Engineer: The surface this minibinder covers on dephospho-CoA kinase from Mycoplasmopsis pulmonis spans several helices and the loops beside them.

The target sequence is MIAITGKAGVGKTTFLKKMEKKGYKILYSDNFFNQDYEKGNQSYQLIKDNLGQDFVNDQRVDKKRLKNWIKEDLSNLDRLEKLIYPLLKTHLEQNFYDFVEIPVLGSKNVDFYPLFSKIYNIEISESQRLEQLKKRGVDNSDISFFESINKGVIGKKVVNISLENLEKIEKF

The starting binder is SRDLREVQAFVAELIRLIPSEEFAETLLIQYSRYRRRAARARSARERRRAAEDFKREALELLARQL

Computed backbone of the complex, before any changes:
Amino acid sequence: MIAITGKAGVGKTTFLKKMEKKGYKILYSDNFFNQDYEKGNQSYQLIKDNLGQDFVNDQRVDKKRLKNWIKEDLSNLDRLEKLIYPLLKTHLEQNFYDFVEIPVLGSKNVDFYPLFSKIYNIEISESQRLEQLKKRGVDNSDISFFESINKGVIGKKVVNISLENLEKIEKF
Amino acid sequence: SRDLREVQAFVAELIRLIPSEEFAETLLIQYSRYRRRAARARSARERRRAAEDFKREALELLARQL
């Protein structure tokens, strides 16, 4: 099972749509939670039982209520992750996919990294990225600060690759 | 400044909670807009408002991930 990661706009969706056309099975992690928030599913039940009836309606989890609750206190995001991230991990342990689009490989609450035999981190060149950021008004001191606190996607199973080179791979 | 240090601590906590490359890059752009607004502020109240507006914007970005 292969993870696909990368910053916004690097071509994750473009690549994965091509793989679906070739018959590969894809999980988009955002779609998992959007479906699992429906009444009758585990995320719905855990949120109702642990956070309260005000967080659900007769059809699904109330995402607006969740968003407001997290805005009140960031520690509430940690509480939500503890409830529902294990459900995604269990789903991936019980169901086979060729590719998984997943924005977070690990948090203090769940480690998804062991599920994957390989992780393709799609990137553009650093010079292209810096030029795009400069056009958006981002200066070097802002970039340096963020690099000091964000170590990126790291591990022996990680392959940093351009969309062009990833698309040249014939078989996964 | 105290406002800048508070914003930087806030950003570090968000990145720790959501270690997502996509989230971090979008937040960087928002942070840079905050930095320019704060640099142009003519008073401590304007600098504080810039910091508070950034935190609100960052929380909206976080909420879209849910």

How are substitutions judged?

Analyst: All structures and outcomes here are computed, with nothing measured in an experiment. Each candidate is built on and compared with the reference, the best design so far, which is initially the three-helix starting binder.

Engineer: What happens when the binder takes Ala12 to Thr and Glu13 to Asp in helix 1, plus Glu25 to Asp in helix 2?

Analyst: It ranks far worse. Positions 12 and 13 keep their contacts. The shorter Asp25 retains salt bridges to target Lys7 and Arg129, but packs against Leu133 instead of Lys7. Elsewhere, binder Ile15 and Glu21 lose target Asn150. No single substitution can be blamed.

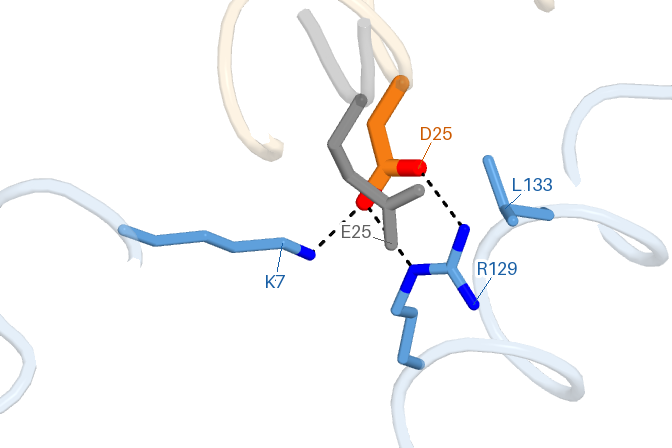
Glu25 to Asp near target Lys7, Arg129 and Leu133, with the old side chain gray, the new one orange and target residues blue. Dashes in these pictures mark polar contacts in a single prediction; the text counts only contacts that most of the models share.

Engineer: And Glu25 to Gln, with Glu60 to Asp in helix 3?

Analyst: That pair ranks worse. Neutral Gln25 still lies against target Lys7 but forms neither salt bridge. Asp60 keeps its salt bridge to target Lys71 while losing the packing there. The missing charge at 25 is a plausible cost.

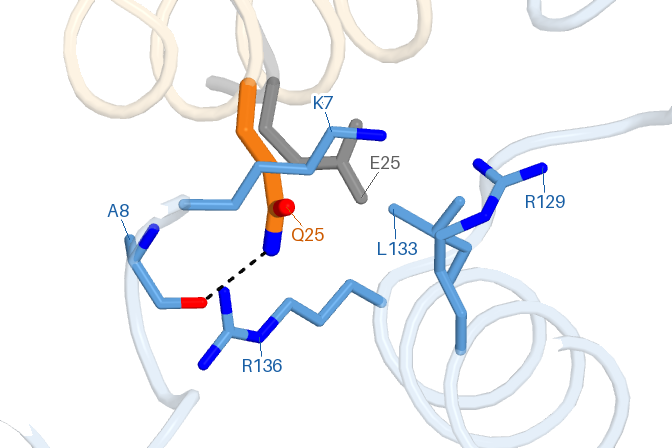
Glu25 to Gln among target Lys7, Ala8, Arg129, Leu133 and Arg136.

Engineer: How about Gln8 to Ser in helix 1 and Leu27 to Phe in helix 2?

Analyst: The candidate ranks far worse. Originally, Gln8 rests on target Phe145 and Leu27 on target Phe146. Shrinking one and enlarging the other may spoil the fit around these rings, but the binder cannot be placed reliably, so new contacts are unknown.

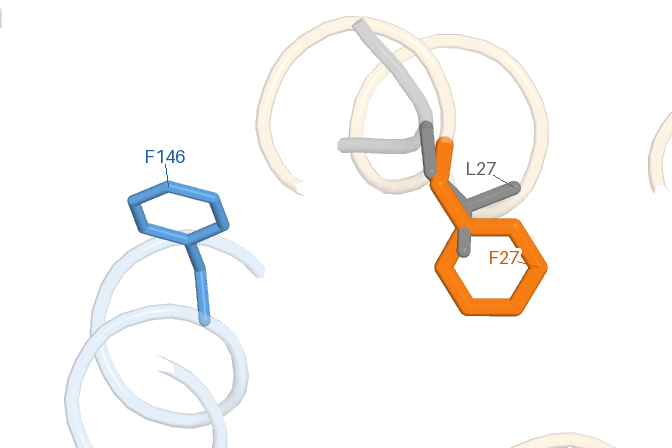
Leu27 to Phe beside target Phe146.

Engineer: What do Ser32 to Trp and Arg35 to Asn do in helix 2?

Analyst: They rank far worse, with no dependable binding arrangement. In the reference, Ser32 hydrogen-bonds to the target's Gly137 backbone and Asp142, and Arg35 forms a salt bridge with that same aspartate. Tryptophan is probably too bulky there, and asparagine lacks the positive charge.

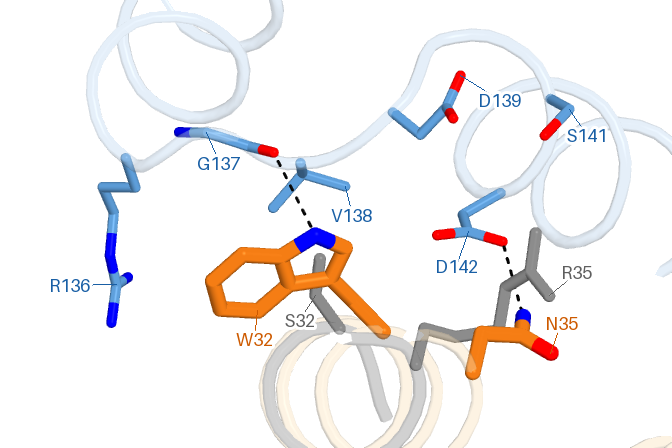
Ser32 to Trp and Arg35 to Asn near target Gly137, Val138, Asp139 and Asp142.

Engineer: In the same helix, what about Leu28 to Phe with Ser32 to Glu?

Analyst: This ranks far worse too, and the placement is again uncertain. Leu28 nestles among target Leu133, Val138, Asp142, Ile143 and Phe146, where a rigid ring may not fit. Glu32 would put a larger, negative side chain beside target Asp142. Either could be responsible.

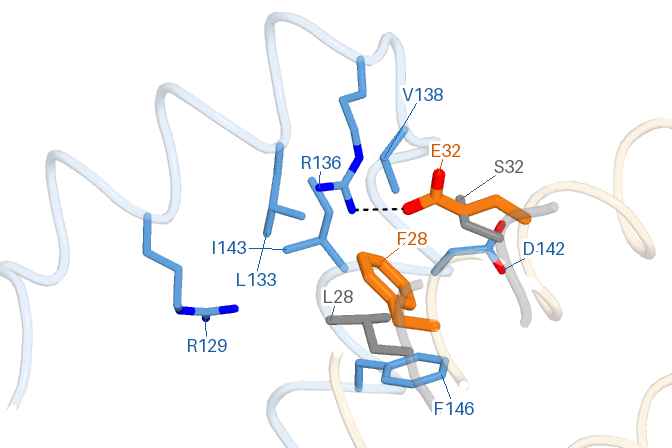
Leu28 to Phe and Ser32 to Glu near target Leu133, Val138, Asp142, Ile143 and Phe146.

Engineer: Suppose helix 2 takes Glu21 to Pro and Ile29 to Tyr?

Analyst: The design ranks better and becomes the reference. Pro21 gives up glutamate's hydrogen bond to target Asn150, stays against Lys7 and Val153, and touches Gly6 instead of Gly152. Proline often suits the start of a helix, where this one sits. Tyr29 keeps target Leu133 and Arg136 and also reaches Val138. Both rigidity and broader packing may help.

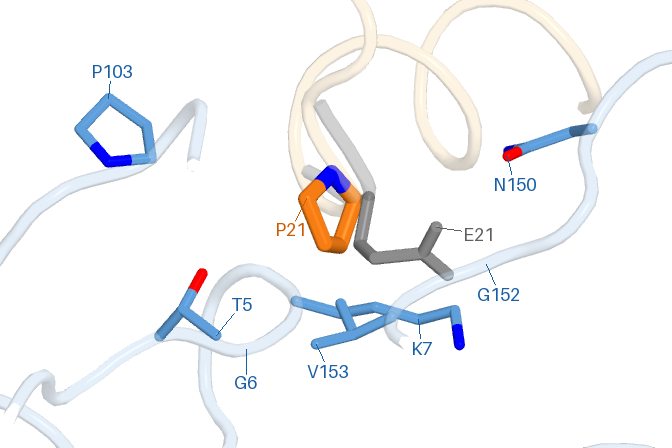
Glu21 to Pro near target Gly6, Lys7, Asn150 and Val153.

Engineer: How do Phe10 to Trp in helix 1 and Ile18 to Phe in the following loop compare?

Analyst: Together they rank better, so both are carried forward. Trp10 covers target Leu74, as phenylalanine did, while position 18 trades target Leu77 for Val104. Binder Arg16 also gains a backbone hydrogen bond with target Lys108. Larger rings may cover these hydrophobic spots more fully, though their separate effects are unknown.

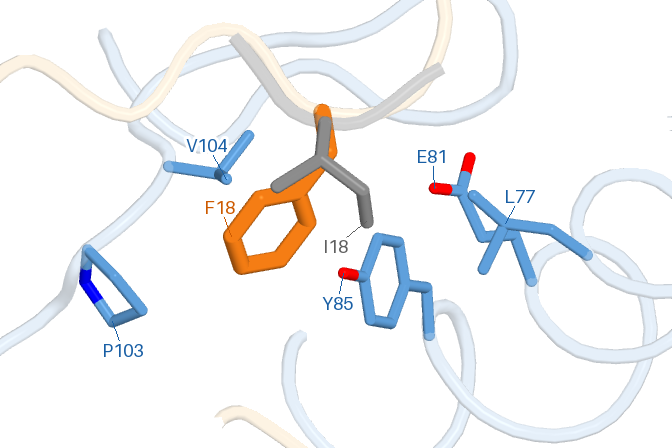
Ile18 to Phe near target Leu77, Pro103 and Val104.

Engineer: What of one substitution per helix: Ile15 to Val, Ala24 to Ser and Ala63 to Met?

Analyst: The trio ranks better and gives a new reference. Val15 keeps target Ile149 but leaves Asn150, which now hydrogen-bonds with the hydroxyl of Ser24, where alanine only grazed it. Ala63 touched just target Lys67. The long, flexible Met63 lies along the target's Lys63, Leu66 and Lys67, and its backbone hydrogen-bonds to that Lys63. These additions plausibly outweigh losses such as the new bond to target Lys108.

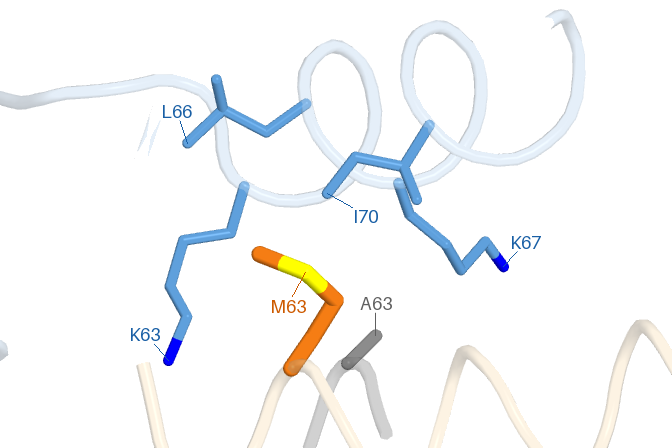
Binder Ala63 to Met beside target Lys63, Leu66, Lys67 and Ile70.

Engineer: How does Glu25 to Asp fare here, paired with Tyr31 to Val in helix 2?

Analyst: It ranks worse. Asp25 preserves the salt bridge to target Arg129 but shifts from Lys7 and Ala8 toward Leu133. Val31 keeps target Asp142 and Phe146 but misses Phe145, which tyrosine reached. Binder Ser24 and Ser32 also lose hydrogen bonds. Shorter side chains seem to fit less well, though neither is tested alone.

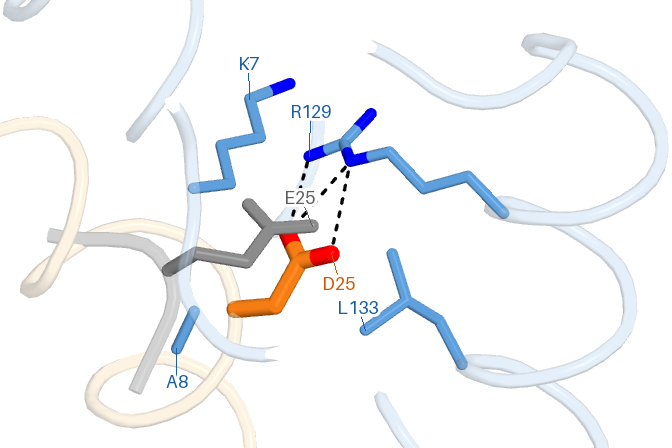
Glu25 to Asp near target Lys7, Ala8, Arg129 and Leu133.

Engineer: And Arg35 to Glu, with Leu66 to Asp at the binder's C-terminus?

Analyst: Those rank far worse. The salt bridge from position 35 gives way to a negative charge close to target Asp139 and Asp142, which likely repels. Binder Leu66 packed against target Tyr85 and made a backbone hydrogen bond to Tyr37, whereas aspartate holds no lasting contact.

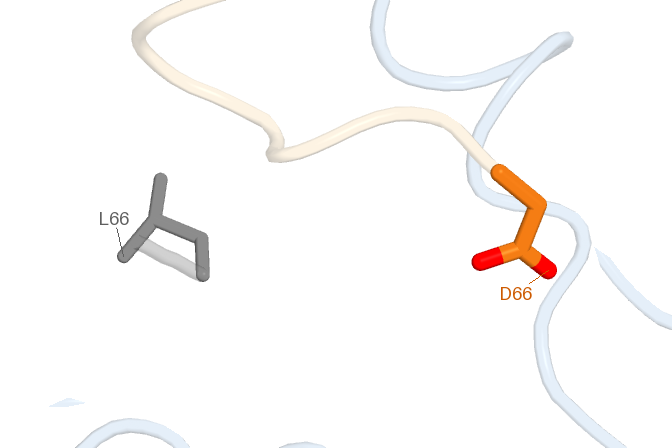
Binder Leu66 to Asp, with the old binder overlaid on the new pose and no target residue near enough to draw.

Engineer: What comes of Trp10 to Ile and Met63 to Asp?

Analyst: The result ranks far worse. Ile10 loses the hold that the ring had on target Leu74. Asp63 gains a salt bridge with target Lys71 and stays on Lys67, but abandons the target's Lys63 and Leu66. Binder Phe18 also leaves target Pro103 and Val104 for Leu77. A new charge pair apparently cannot make up for so much lost packing.

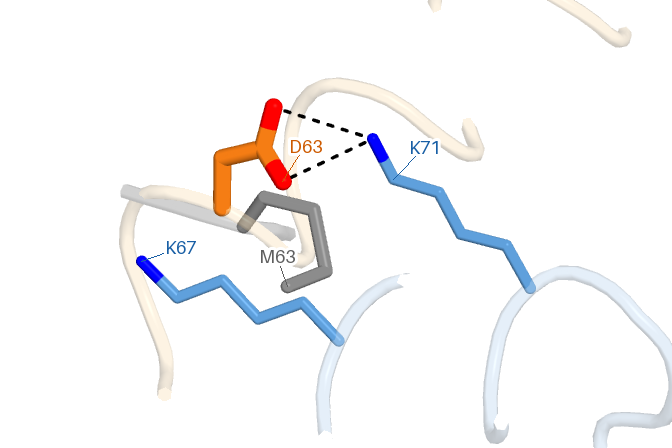
Met63 to Asp near target Lys67 and Lys71, with the old binder overlaid on the new pose.

Engineer: What about Val11 to Phe in helix 1, with Arg35 to His?

Analyst: This one ranks worse. Phe11 adds target Ile149 to valine's contacts with Phe145 and Phe146, but binder Leu27 loses target Phe146 and Leu28 loses target Leu133, so the ring may displace its neighbors. His35, usually neutral, offers target Asp142 a hydrogen bond in place of the salt bridge.

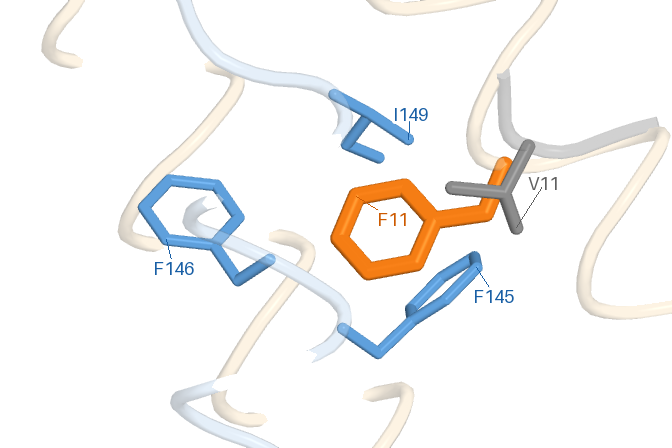
Val11 to Phe against target Phe145, Phe146 and Ile149.

Engineer: Where do Val15 to Pro and the loop substitution Ser20 to Glu land?

Analyst: They rank far worse. Pro15 keeps target Ile149 and adds Asn150, but proline this deep into a helix tends to distort it. Glu20 still touches target Pro103 but lacks serine's hydrogen bond to its backbone. Either change could unsettle the turn between the binder's helices.

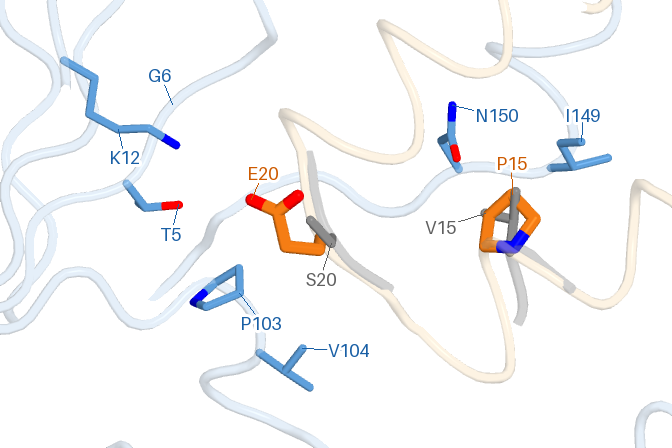
Ser20 to Glu and Val15 to Pro near target Pro103, Val104, Ile149 and Asn150.

Engineer: And with Val11 to Ala and Pro21 to Gly?

Analyst: The binder ranks worse. Ala11 keeps target Phe146 but no longer reaches Phe145. Gly21 only brushes target Gly6 and Lys7, whereas proline packed against Lys7. Lost surface and a floppier start to helix 2 are reasonable explanations.

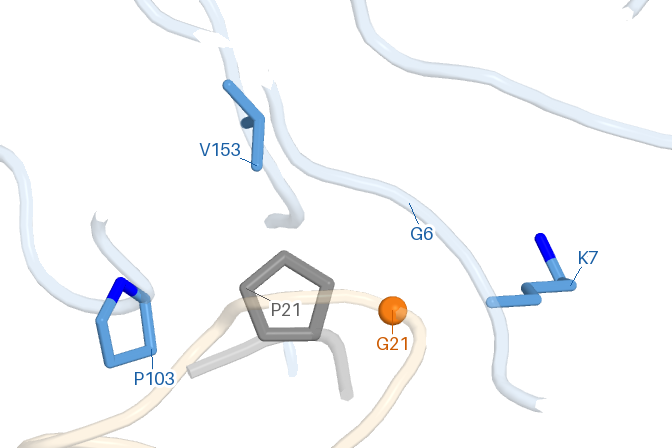
Pro21 to Gly near target Gly6, Lys7, Pro103 and Val153.

Engineer: How does Ser32 to Arg do alongside Leu59 to Asn in helix 3?

Analyst: That combination ranks far worse and yields no trustworthy pose. Leu59 rests on target Lys67, Ile70 and Lys71, whose hydrocarbon surfaces should suit polar asparagine poorly. Arginine's charge might suit target Asp142, but every larger residue tried at 32 accompanies an uncertain placement. That suggests tight space, although each comes with another substitution.

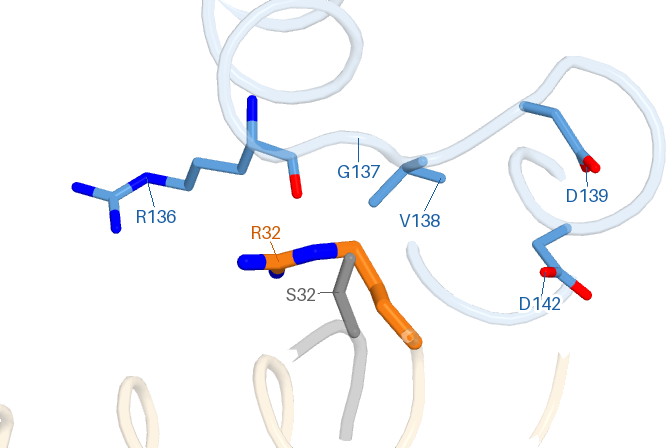
Ser32 to Arg near target Arg136, Gly137, Val138, Asp139 and Asp142.

Engineer: What is the outcome for Val15 to Thr and the binder's Leu66 to Glu?

Analyst: Again the candidate ranks far worse. The more polar Thr15 only skims target Ile149, where valine packed. Glu66 hydrogen-bonds to target Tyr85 instead of packing on it, loses the bond to Tyr37 and approaches the negative Glu81. As with aspartate, an acid seems a poor replacement for this leucine.

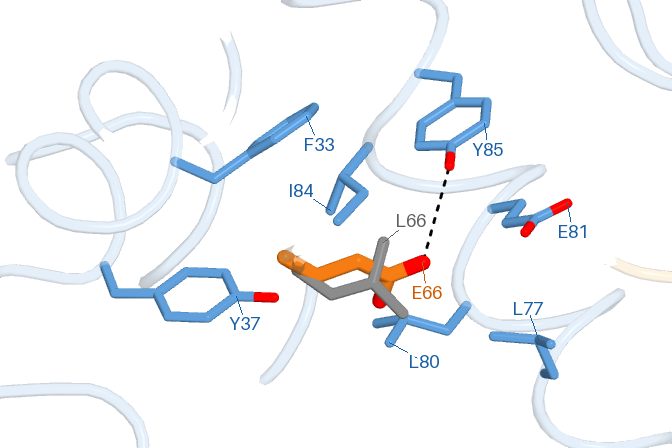
Binder Leu66 to Glu near target Tyr37, Glu81, Ile84 and Tyr85.

Engineer: What about Glu22 to Trp and Arg36 to Asp, both in helix 2?

Analyst: They rank about level, and the reference stays. Trp22 keeps target Ala8 and loses a salt bridge to Lys12, but removes a like charge near Glu101 and gains a backbone hydrogen bond with Gly6. Asp36 loses arginine's hydrogen bonds to the backbone of target Arg136 and Gly137. Gains and losses may cancel, or both positions may be tolerant.

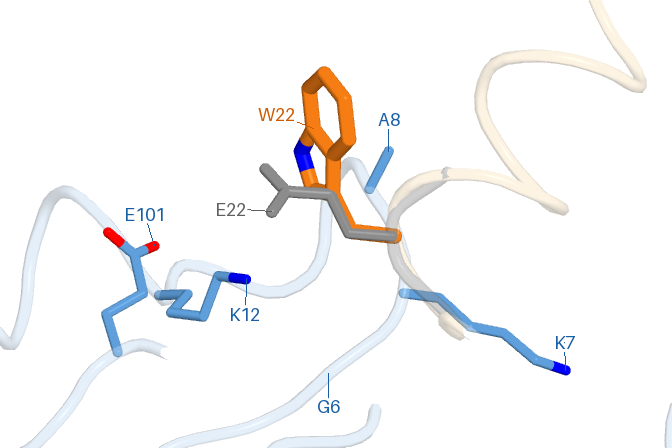
Glu22 to Trp near target Gly6, Lys7, Ala8, Lys12 and Glu101.

Engineer: Which design is best overall?

Analyst: The one carrying Phe10 to Trp, Ile15 to Val, Ile18 to Phe, Glu21 to Pro, Ala24 to Ser, Ile29 to Tyr and Ala63 to Met. It ranks far better than the start, and its interface is predicted with confidence.

Its sequence is SRDLREVQAWVAELVRLFPSPEFSETLLYQYSRYRRRAARARSARERRRAAEDFKREALELLMRQL

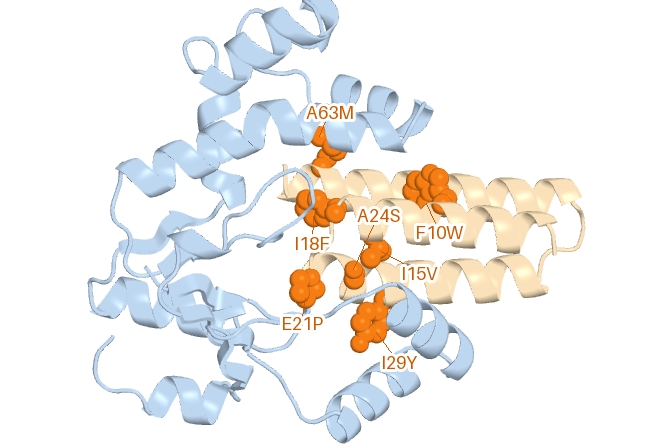
The whole final complex, with the target pale blue, the binder pale orange and side chains that differ from the start as orange spheres.

Engineer: So what does this target want from a binder?

Analyst: The predictions favor fitted hydrophobic packing with well-placed polar contacts, bearing in mind that substitutions always come in groups. Binder Val11, Val15, Leu27, Leu28, Tyr29 and Tyr31 cover the target's stretch from Leu133 to Ile149. Aromatic rings at binder positions 10 and 18 suit target Leu74 and Val104, and proline suits the helix start at 21. Leucine or methionine at 59, 63 and 66 extends the packing to the target's helices around Lys67 and Tyr85.

For polar contacts, they favor small serines at binder positions 20, 24 and 32, a glutamate at 25 facing target Arg129, and an arginine at 35 facing target Asp142. They disfavor bulk at 32, loss of charge at 25 or 35, acids at 35, 63 or 66, proline within helix 1, and trimming the side chains that reach target Leu74 and Phe145.